# Mutating a nanobody against a MerR family regulator

The target, a MerR family transcriptional regulator from Bacilli: MAYTYTLKDIIEITGVTKRTLHYYDEIGLLVPDKNDKNYRVYKQQDLEKLQKILILKSFDFVIAIIIQ

The starting binder, a 123-residue nanobody (VHH): QVKLEESGGGSVQAGGSLRLSCAASGHTSNIFAMGWFRQVPGKEREGVARILVDDGSTWYADSVRDRFTISQDNAKNTVYLQMNSLKLEDTAIYYCTLAQLLRSRGGDDNIVWGQGTQVTVSS

Co-folded model of the target and the binder:
């Protein structure tokens, strides 16, 4: 079974805010799956993508990261 | 834990060159990027250059583009910053940085910082 993360797990690992995660979902930048109870479920690749976005912002990367 | 060891700093006259090195040791799995920041005392740190480990792609601050070159030796977990045509405004403390991808909650940080090395450019 692939390891998955709740929204709370993502916040605790990365320090990103709940508002930021909702915004990324709304604009299509990071769109998690939802479980049978309609809660957001992040996969390992979602966590990696989020971390890459945050790291590249820290290096003053002017060009927005293109969703891959 | 990952440790960074920087070397190559020092004093040089304007127009000269220096080469910085940074070696990573310890728990070096999941490295995403390595790079350099610099700081003039009393000012915020600014990014200088970074390289992505997987594909070797680079980024440079506009102020150093075409003068500085970042490169890597993946066999040694080491990055280099070749600094040519140095200017007075390049005087700063240069910090090696390493970015790693975390897989779980814990005490580890995404960004690991070196101790810093002084680069001084004089006329």
């Amino acid at each position: 079974m692939a390891y998955t993360y709740t929204l709370k797990d993502i916040i605790e690992i990365t320090g990103v805010t709940k508002r930021t995660l909702h915004y990324y979902d709304e604009i299509g930048l990071l769109v998690p799956d939802k479980n049978d109870k309609n809660y957001r479920v992040y996969k390992q690749q979602d966590l990696e993508k989020l971390q890459k976005i945050l790291i590249l912002k820290s290096f003053d990367f002017v060009i927005a990261i293109i969703i891959q | 834990q990952v440790k960074l060891e920087e070397s190559g700093g020092g004093s040089v006259q304007a127009g000269g060159s220096l080469r910085l090195s940074c070696a990573a040791s310890g728990h070096t799995s999941n490295i995403f990027a390595m790079g350099w920041f610099r700081q003039v005392p009393g000012k915020e740190r600014e990014g200088v250059a970074r390289i992505l480990v997987d594909d070797g792609s680079t980024w440079y601050a506009d102020s150093v583009r075409d003068r500085f070159t970042i490169s890597q030796d993946n066999a040694k977990n080491t990055v280099y910053l070749q600094m040519n045509s140095l200017k007075l405004e390049d005087t700063a403390i240069y910090y090696c940085t390493l970015a790693q991808l975390l897989r779980s909650r814990g005490g580890d940080d995404n960004i690991v910082w070196g101790q810093g090395t002084q680069v001084t450019v004089s006329s």

Numbering runs sequentially along each chain, with no antibody scheme. The target's site is mostly helical, with polar E48, Q51 and K52 leading into hydrophobic I55, L56, F59 and the loop residue F61. The binder initially covers the hydrophobic stretch with F32, F37, R50, W59, A99 and I111, while its CDR3 makes hydrogen bonds and salt bridges nearby.

All structures here are computed, as is every judgment of whether binding rises, falls or holds. Each candidate mutates the best binder so far, called the parent sequence, and is compared with it.

## F32D and W59N

With F32D and W59N, predicted engagement with the target fades sharply. In the parent sequence, F32 (CDR1) rests on target K52, I55 and L56, and W59 (CDR2) on target F61. The candidate has no reliable pose, plausibly because small polar groups cover this hydrophobic surface poorly.

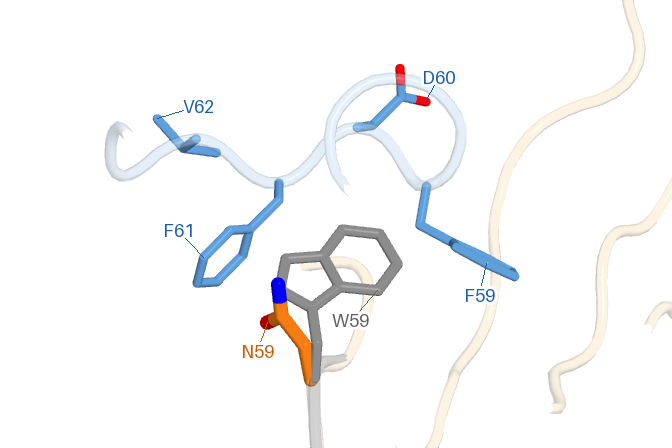
W59N overlaid on the earlier pose near target F59 and F61, with the old side chain gray, the new one orange and target residues blue. Throughout, dashed lines are the polar contacts of just the one model drawn; a bond that most other predictions lack is treated as absent in the text.

## L101K

Predicted affinity declines steeply with L101K. The CDR3 leucine lies against target Q51 and K52, whereas the lysine variant cannot be placed with confidence. Repulsion from target K52 is one possible cause.

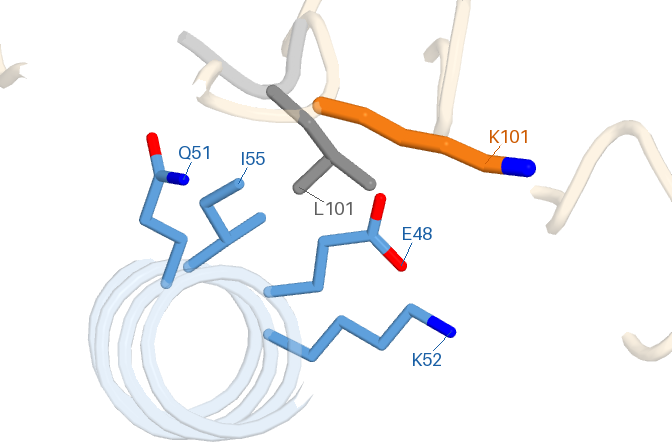
L101K overlaid on the earlier pose, with target E48, Q51, K52 and I55.

## G35W, S104Y and N110Y

Given G35W, S104Y and N110Y, affinity will probably drop greatly. Binder G35 and S104 only graze target F59 and I13, respectively, while N110 hydrogen-bonds to target Q51. No convincing complex emerges; three new aromatic rings may be too bulky.

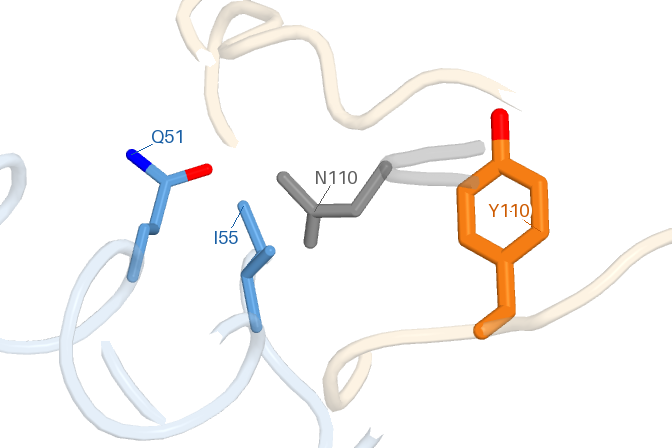
N110Y overlaid on the earlier pose, with target Q51 and I55.

## R103L

R103L yields a binder predicted to grip less firmly than the parent sequence. The CDR3 arginine forms a salt bridge with target E48 and a backbone hydrogen bond to target Y5. Leucine offers no polar partner for that carboxylate, which may explain the uncertain pose.

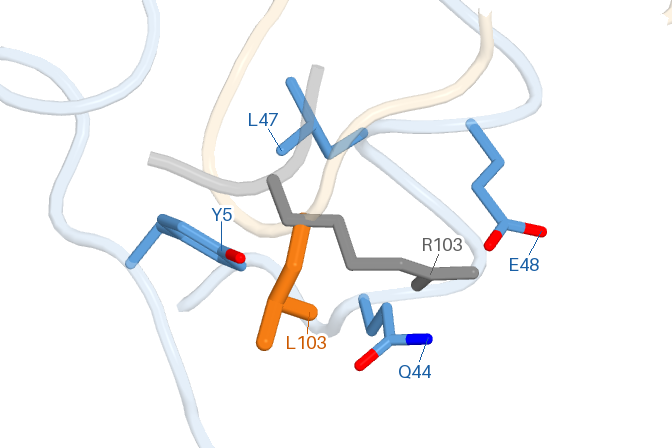
R103L overlaid on the earlier pose, with target Y5, Q44, L47 and E48.

## L52Y and D109A

The L52Y, D109A candidate likely engages the target far more weakly. Binder L52 (CDR2) just brushes target L56, and D109 (CDR3) has no stable partner on the target. These sparse contacts do not explain why the pose becomes unreliable.

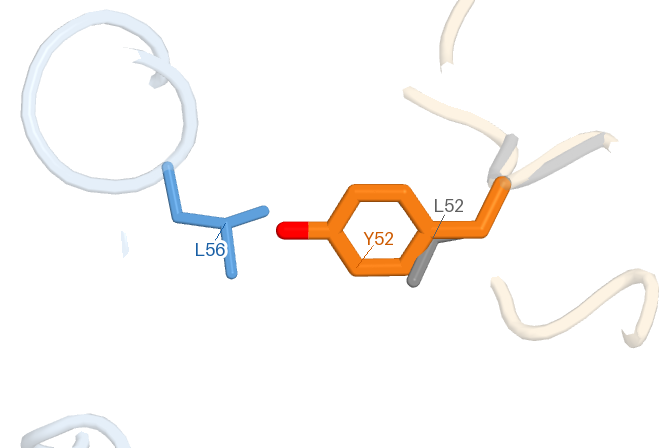
L52Y overlaid on the earlier pose, beside target L56.

## Q100I, L101M and R103N

For Q100I, L101M and R103N, predicted affinity falls far below the parent sequence's. Binder Q100 skims target Q51 and I55, next to L101's packing and R103's salt bridge. No dependable pose remains. Asparagine is uncharged and may be too short for target E48, but any of the three could be responsible.

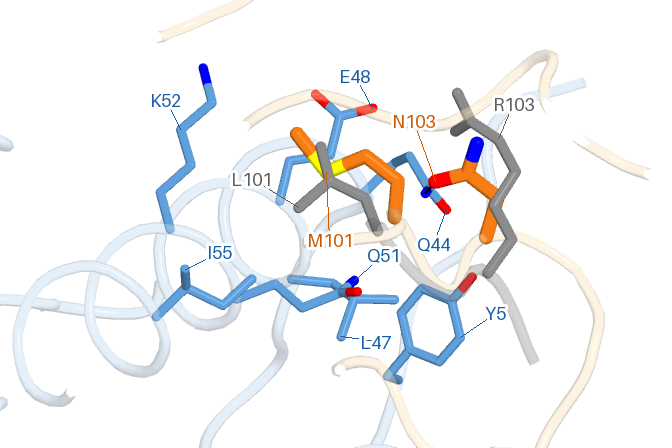
R103N and L101M, with target residues including E48, Q51 and K52.

## F32L and R103Y

With F32L and R103Y, affinity will probably increase. Binder Y103 replaces the salt bridge with a hydrogen bond to target E48 and packs against target Q44 and E48; tyrosine supplies both a broad ring and a donor. Binder L32 retains only target K52 of phenylalanine's three partners. The pose shifts, parting binder W59 from target F61 and binder L101 from target K52. Neither mutation can be credited alone, and both carry forward.

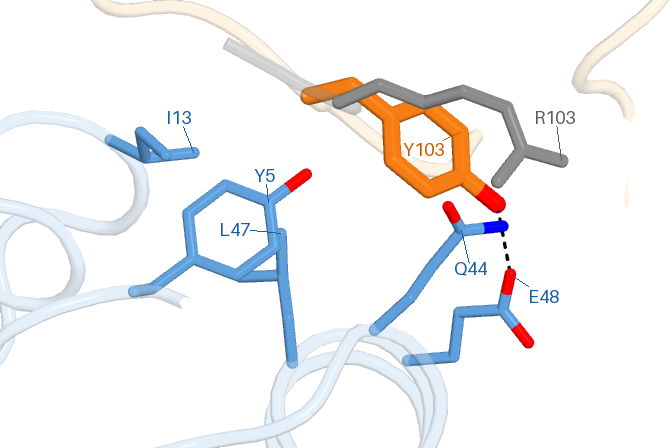
R103Y, with target residues including Q44, L47 and E48.

## L101D and Y103E

L101D with Y103E yields a looser predicted grip and a different pose. Binder position 101 moves from target E48 and Q51 to K52 and I55, while E103 loses tyrosine's hold on target Q44 and E48. Target E48 may repel the two new carboxylates.

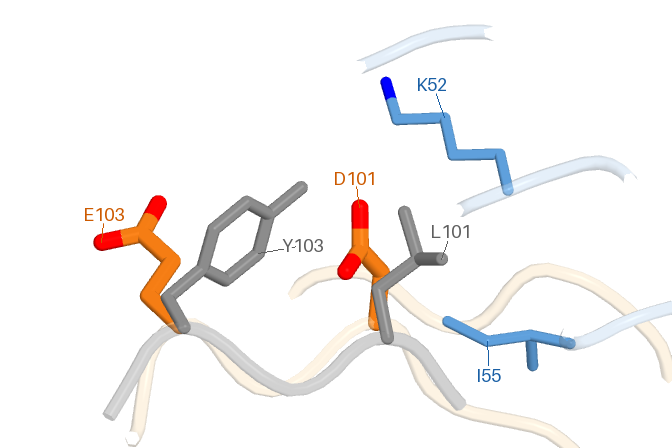
Y103E and L101D near target K52 and I55, with the old binder overlaid on the new pose.

## R50L

The R50L variant's engagement likely intensifies. In the current parent sequence, this CDR2 arginine has no lasting target contact, whereas leucine settles against target I55, L56 and F59. A nonpolar side chain presumably suits that patch better than a charge.

As the pose shifts, binder L32 gains target Q51 and I55, and binder D54 forms a salt bridge with target K52, although binder N110 releases target Q51 and I55. R50L joins the parent sequence.

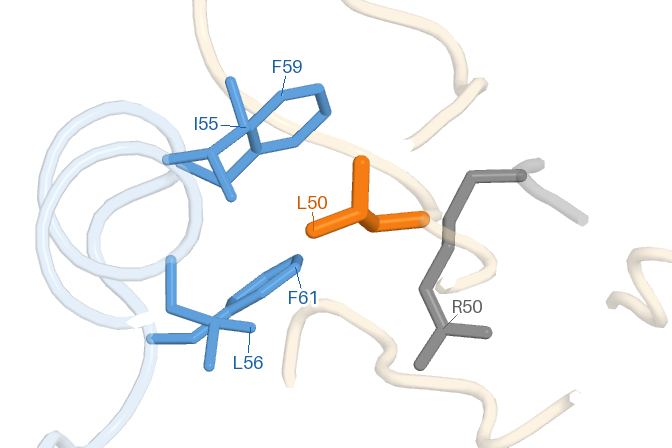
R50L, with target I55, L56, F59 and F61.

## A33H, W59F and L102E

Computed affinity declines heavily with A33H, W59F and L102E, leaving no trustworthy pose. Beforehand, binder A33 touches target I55, W59 lies on target L56 and F61, and L102 makes a backbone hydrogen bond to target Q51. Crowding by histidine or the added charge could be to blame.

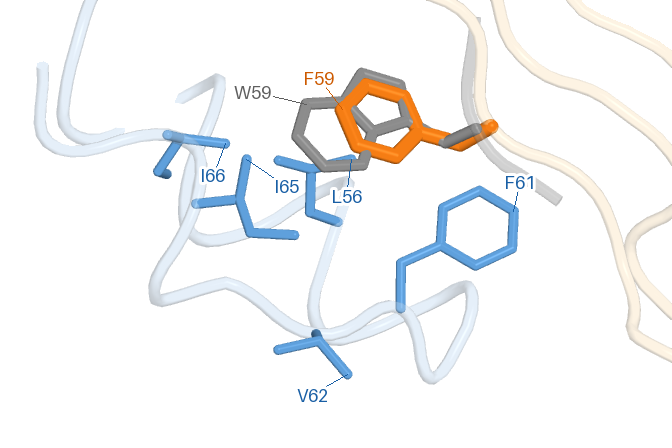
W59F, with target residues including L56 and F61.

## G35D, L102F and Y103F

Given G35D, L102F and Y103F, affinity will probably fall a long way. The candidate finds no clear placement. Binder position 103 loses the hydroxyl suited to bonding with target E48, position 35 gains a charge near target F59, and position 102, which bonds to target Q51, grows bulkier. Each might contribute.

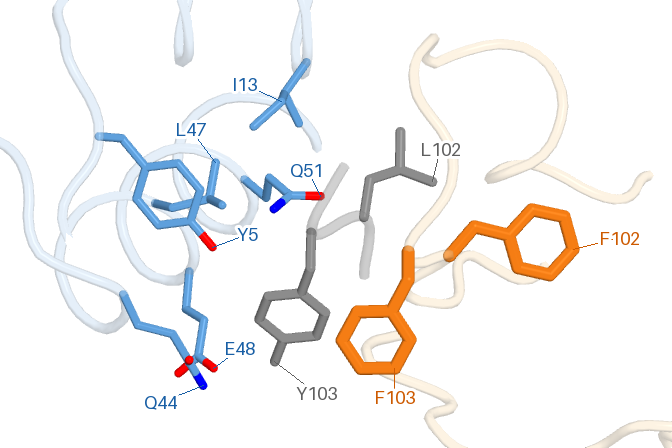
Y103F and L102F overlaid on the earlier pose, with target residues including Q44, E48 and Q51.

## I31L, L50R and Y103P

I31L, L50R and Y103P yield a much weaker predicted grip, in another pose. The restored binder R50 keeps target F59 and forms a salt bridge with target D60, but gives up I55 and L56. Binder P103 loses tyrosine's contacts, and position 31 has no stable contact either way. One new salt bridge apparently cannot repay these losses.

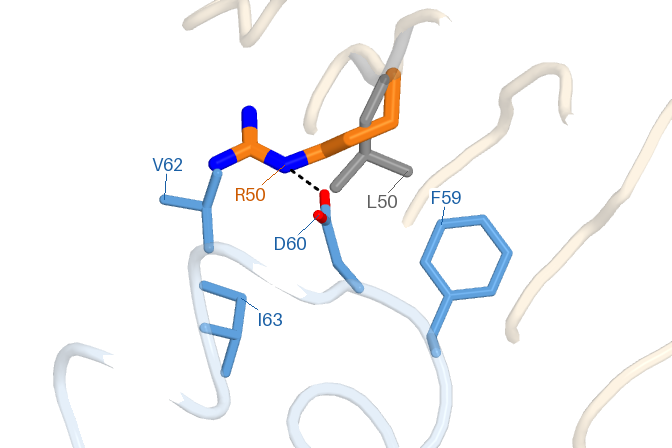
L50R near target F59 and D60, with the old binder overlaid on the new pose.

## G35S, D54A and R105P

Engagement likely fades greatly with G35S, D54A and R105P, and the pose is unresolved. Alanine cannot keep binder D54's salt bridge with target K52. Binder G35 and R105 have only glancing contacts, the latter with target E12 and I13, though proline might distort CDR3.

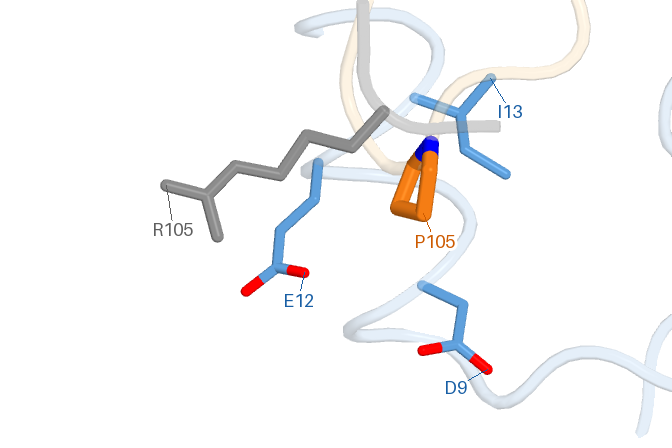
R105P overlaid on the earlier pose, with target D9, E12 and I13.

## L102A and Y103F

L102A with Y103F brings a large decline in predicted affinity, without a credible pose. Alanine could in principle keep the backbone bond to target Q51, but phenylalanine cannot hydrogen-bond to target E48. This suggests the hydroxyl matters, although both Y103F candidates also alter binder position 102.

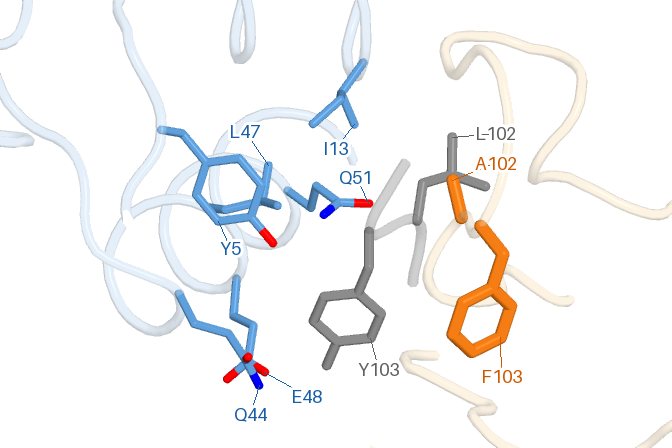
Y103F and L102A overlaid on the earlier pose, with target residues including Q44, E48 and Q51.

## L50I, L101I and S104V

With L50I, L101I and S104V, affinity will probably decrease. Binder I50 trades target L56 for F61, I101 keeps target E48 but loses Q51, and V104, like serine, only grazes target I13. Binder Y103 gains a backbone bond to target Y5, while L32 leaves target I55. Side-chain shape seems to matter even among similar hydrophobic residues.

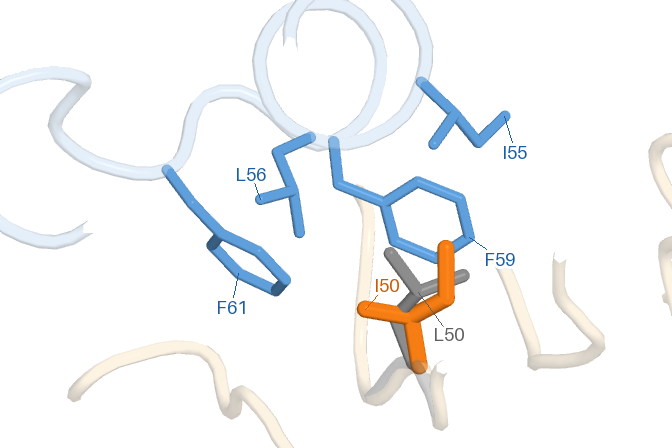
L50I, with target I55, L56, F59 and F61.

## T97Q and L101D

T97Q with L101D yields a binder expected to grip far less firmly, with no settled pose. Binder T97 (CDR3) only skims target F59, while L101 rests on target E48 and Q51. Aspartate beside E48 may again be repelled.

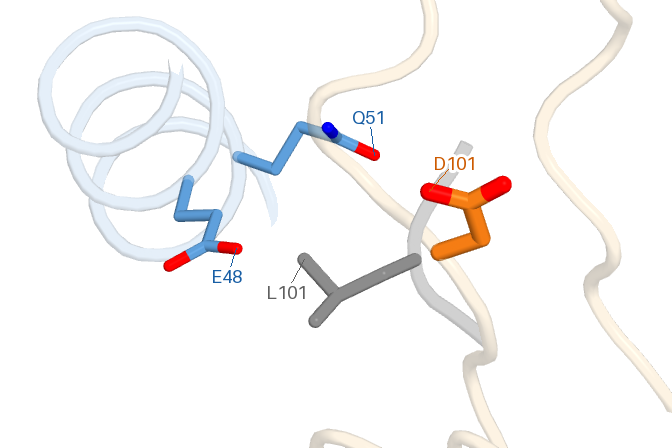
L101D overlaid on the earlier pose, with target E48 and Q51.

## L32K, G35P and L101P

The L32K, G35P, L101P candidate's engagement likely drops sharply, and its placement is uncertain. Binder L32 packs against target Q51, K52 and I55, so lysine would bring like charges together. The prolines may also strain the backbone near target F59 and E48.

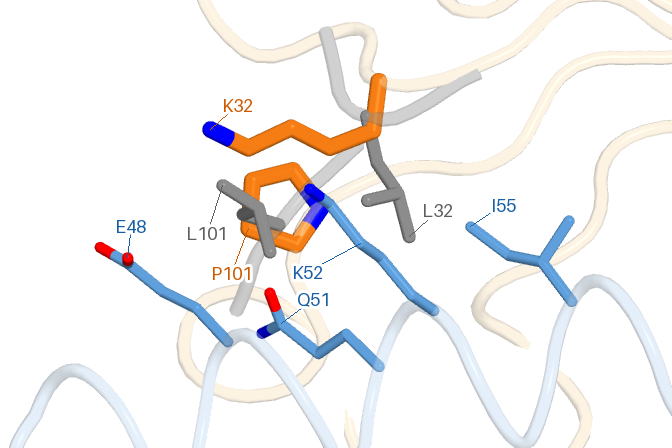
L32K and L101P, with target E48, Q51, K52 and I55.

## L52F, L101Y and S104I

Predicted affinity improves with L52F, L101Y and S104I. Binder F52 keeps leucine's contact with target K52 and adds L56, plausibly extending hydrophobic coverage. Binder Y101 retains target E48 but not Q51, and I104, like serine, only brushes target I13. Their separate effects are unknown, and all three carry forward.

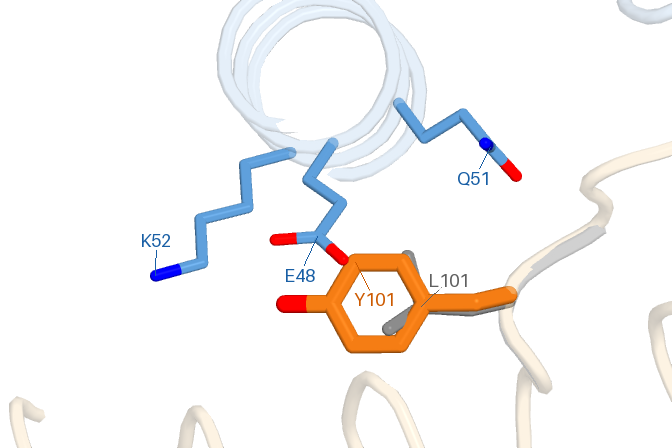
L101Y, with target E48, Q51 and K52.

## W59Y and I104S

With W59Y and I104S, affinity will probably increase. Binder Y59 preserves tryptophan's packing on target L56 and F61 and adds A64, perhaps because the smaller ring fits better. Position 104 returns to serine, still just grazing target I13. The contacts point toward tyrosine, though its effect is not isolated. Both mutations are kept.

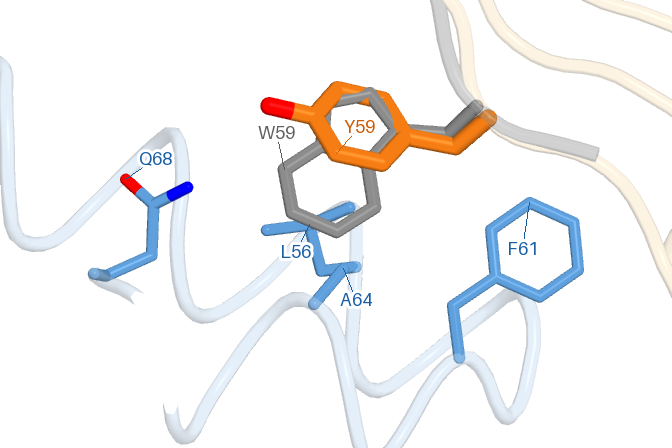
W59Y, with target L56, F61, A64 and Q68.

## The resulting binder

This last candidate is the best overall, carrying F32L, R50L, L52F, W59Y, L101Y and R103Y. It is predicted to bind far better than the starting nanobody, through a confidently modelled interface.

Its sequence: QVKLEESGGGSVQAGGSLRLSCAASGHTSNILAMGWFRQVPGKEREGVALIFVDDGSTYYADSVRDRFTISQDNAKNTVYLQMNSLKLEDTAIYYCTLAQYLYSRGGDDNIVWGQGTQVTVSS

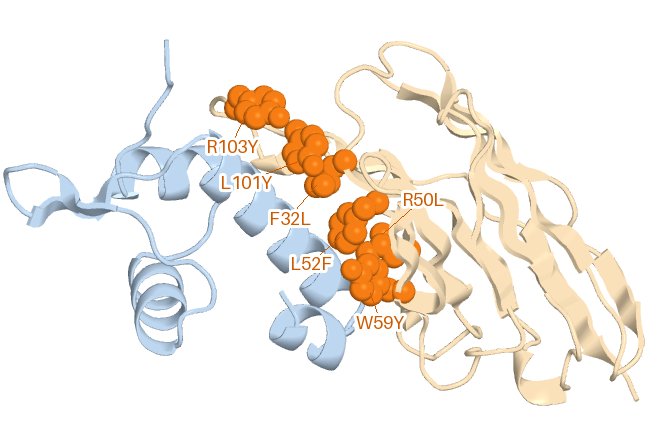
The final complex, with the target pale blue, the binder pale orange and side chains that differ from the start as orange spheres.

## What this target wants

The predictions favor broad, uncharged coverage of target I55, L56, F59 and F61. Binder L32, L50 and A99 supply aliphatic packing, while F37, F52 and Y59 supply rings. Leucine at binder position 50 has the clearest support, because it improves the prediction on its own.

Along the polar stretch, they favor an acid at binder position 54 for target K52, the backbone bond from binder L102 to target Q51, and tyrosines at binder 101 and 103 against target E48, with Y103 also hydrogen-bonding to it.

They disfavor charge at binder positions 32, 50 and 101, replacing Y103 with a residue that cannot donate a side-chain hydrogen bond, and substituting G35 or L102. Most of these warnings come from combined mutations, so they remain tentative.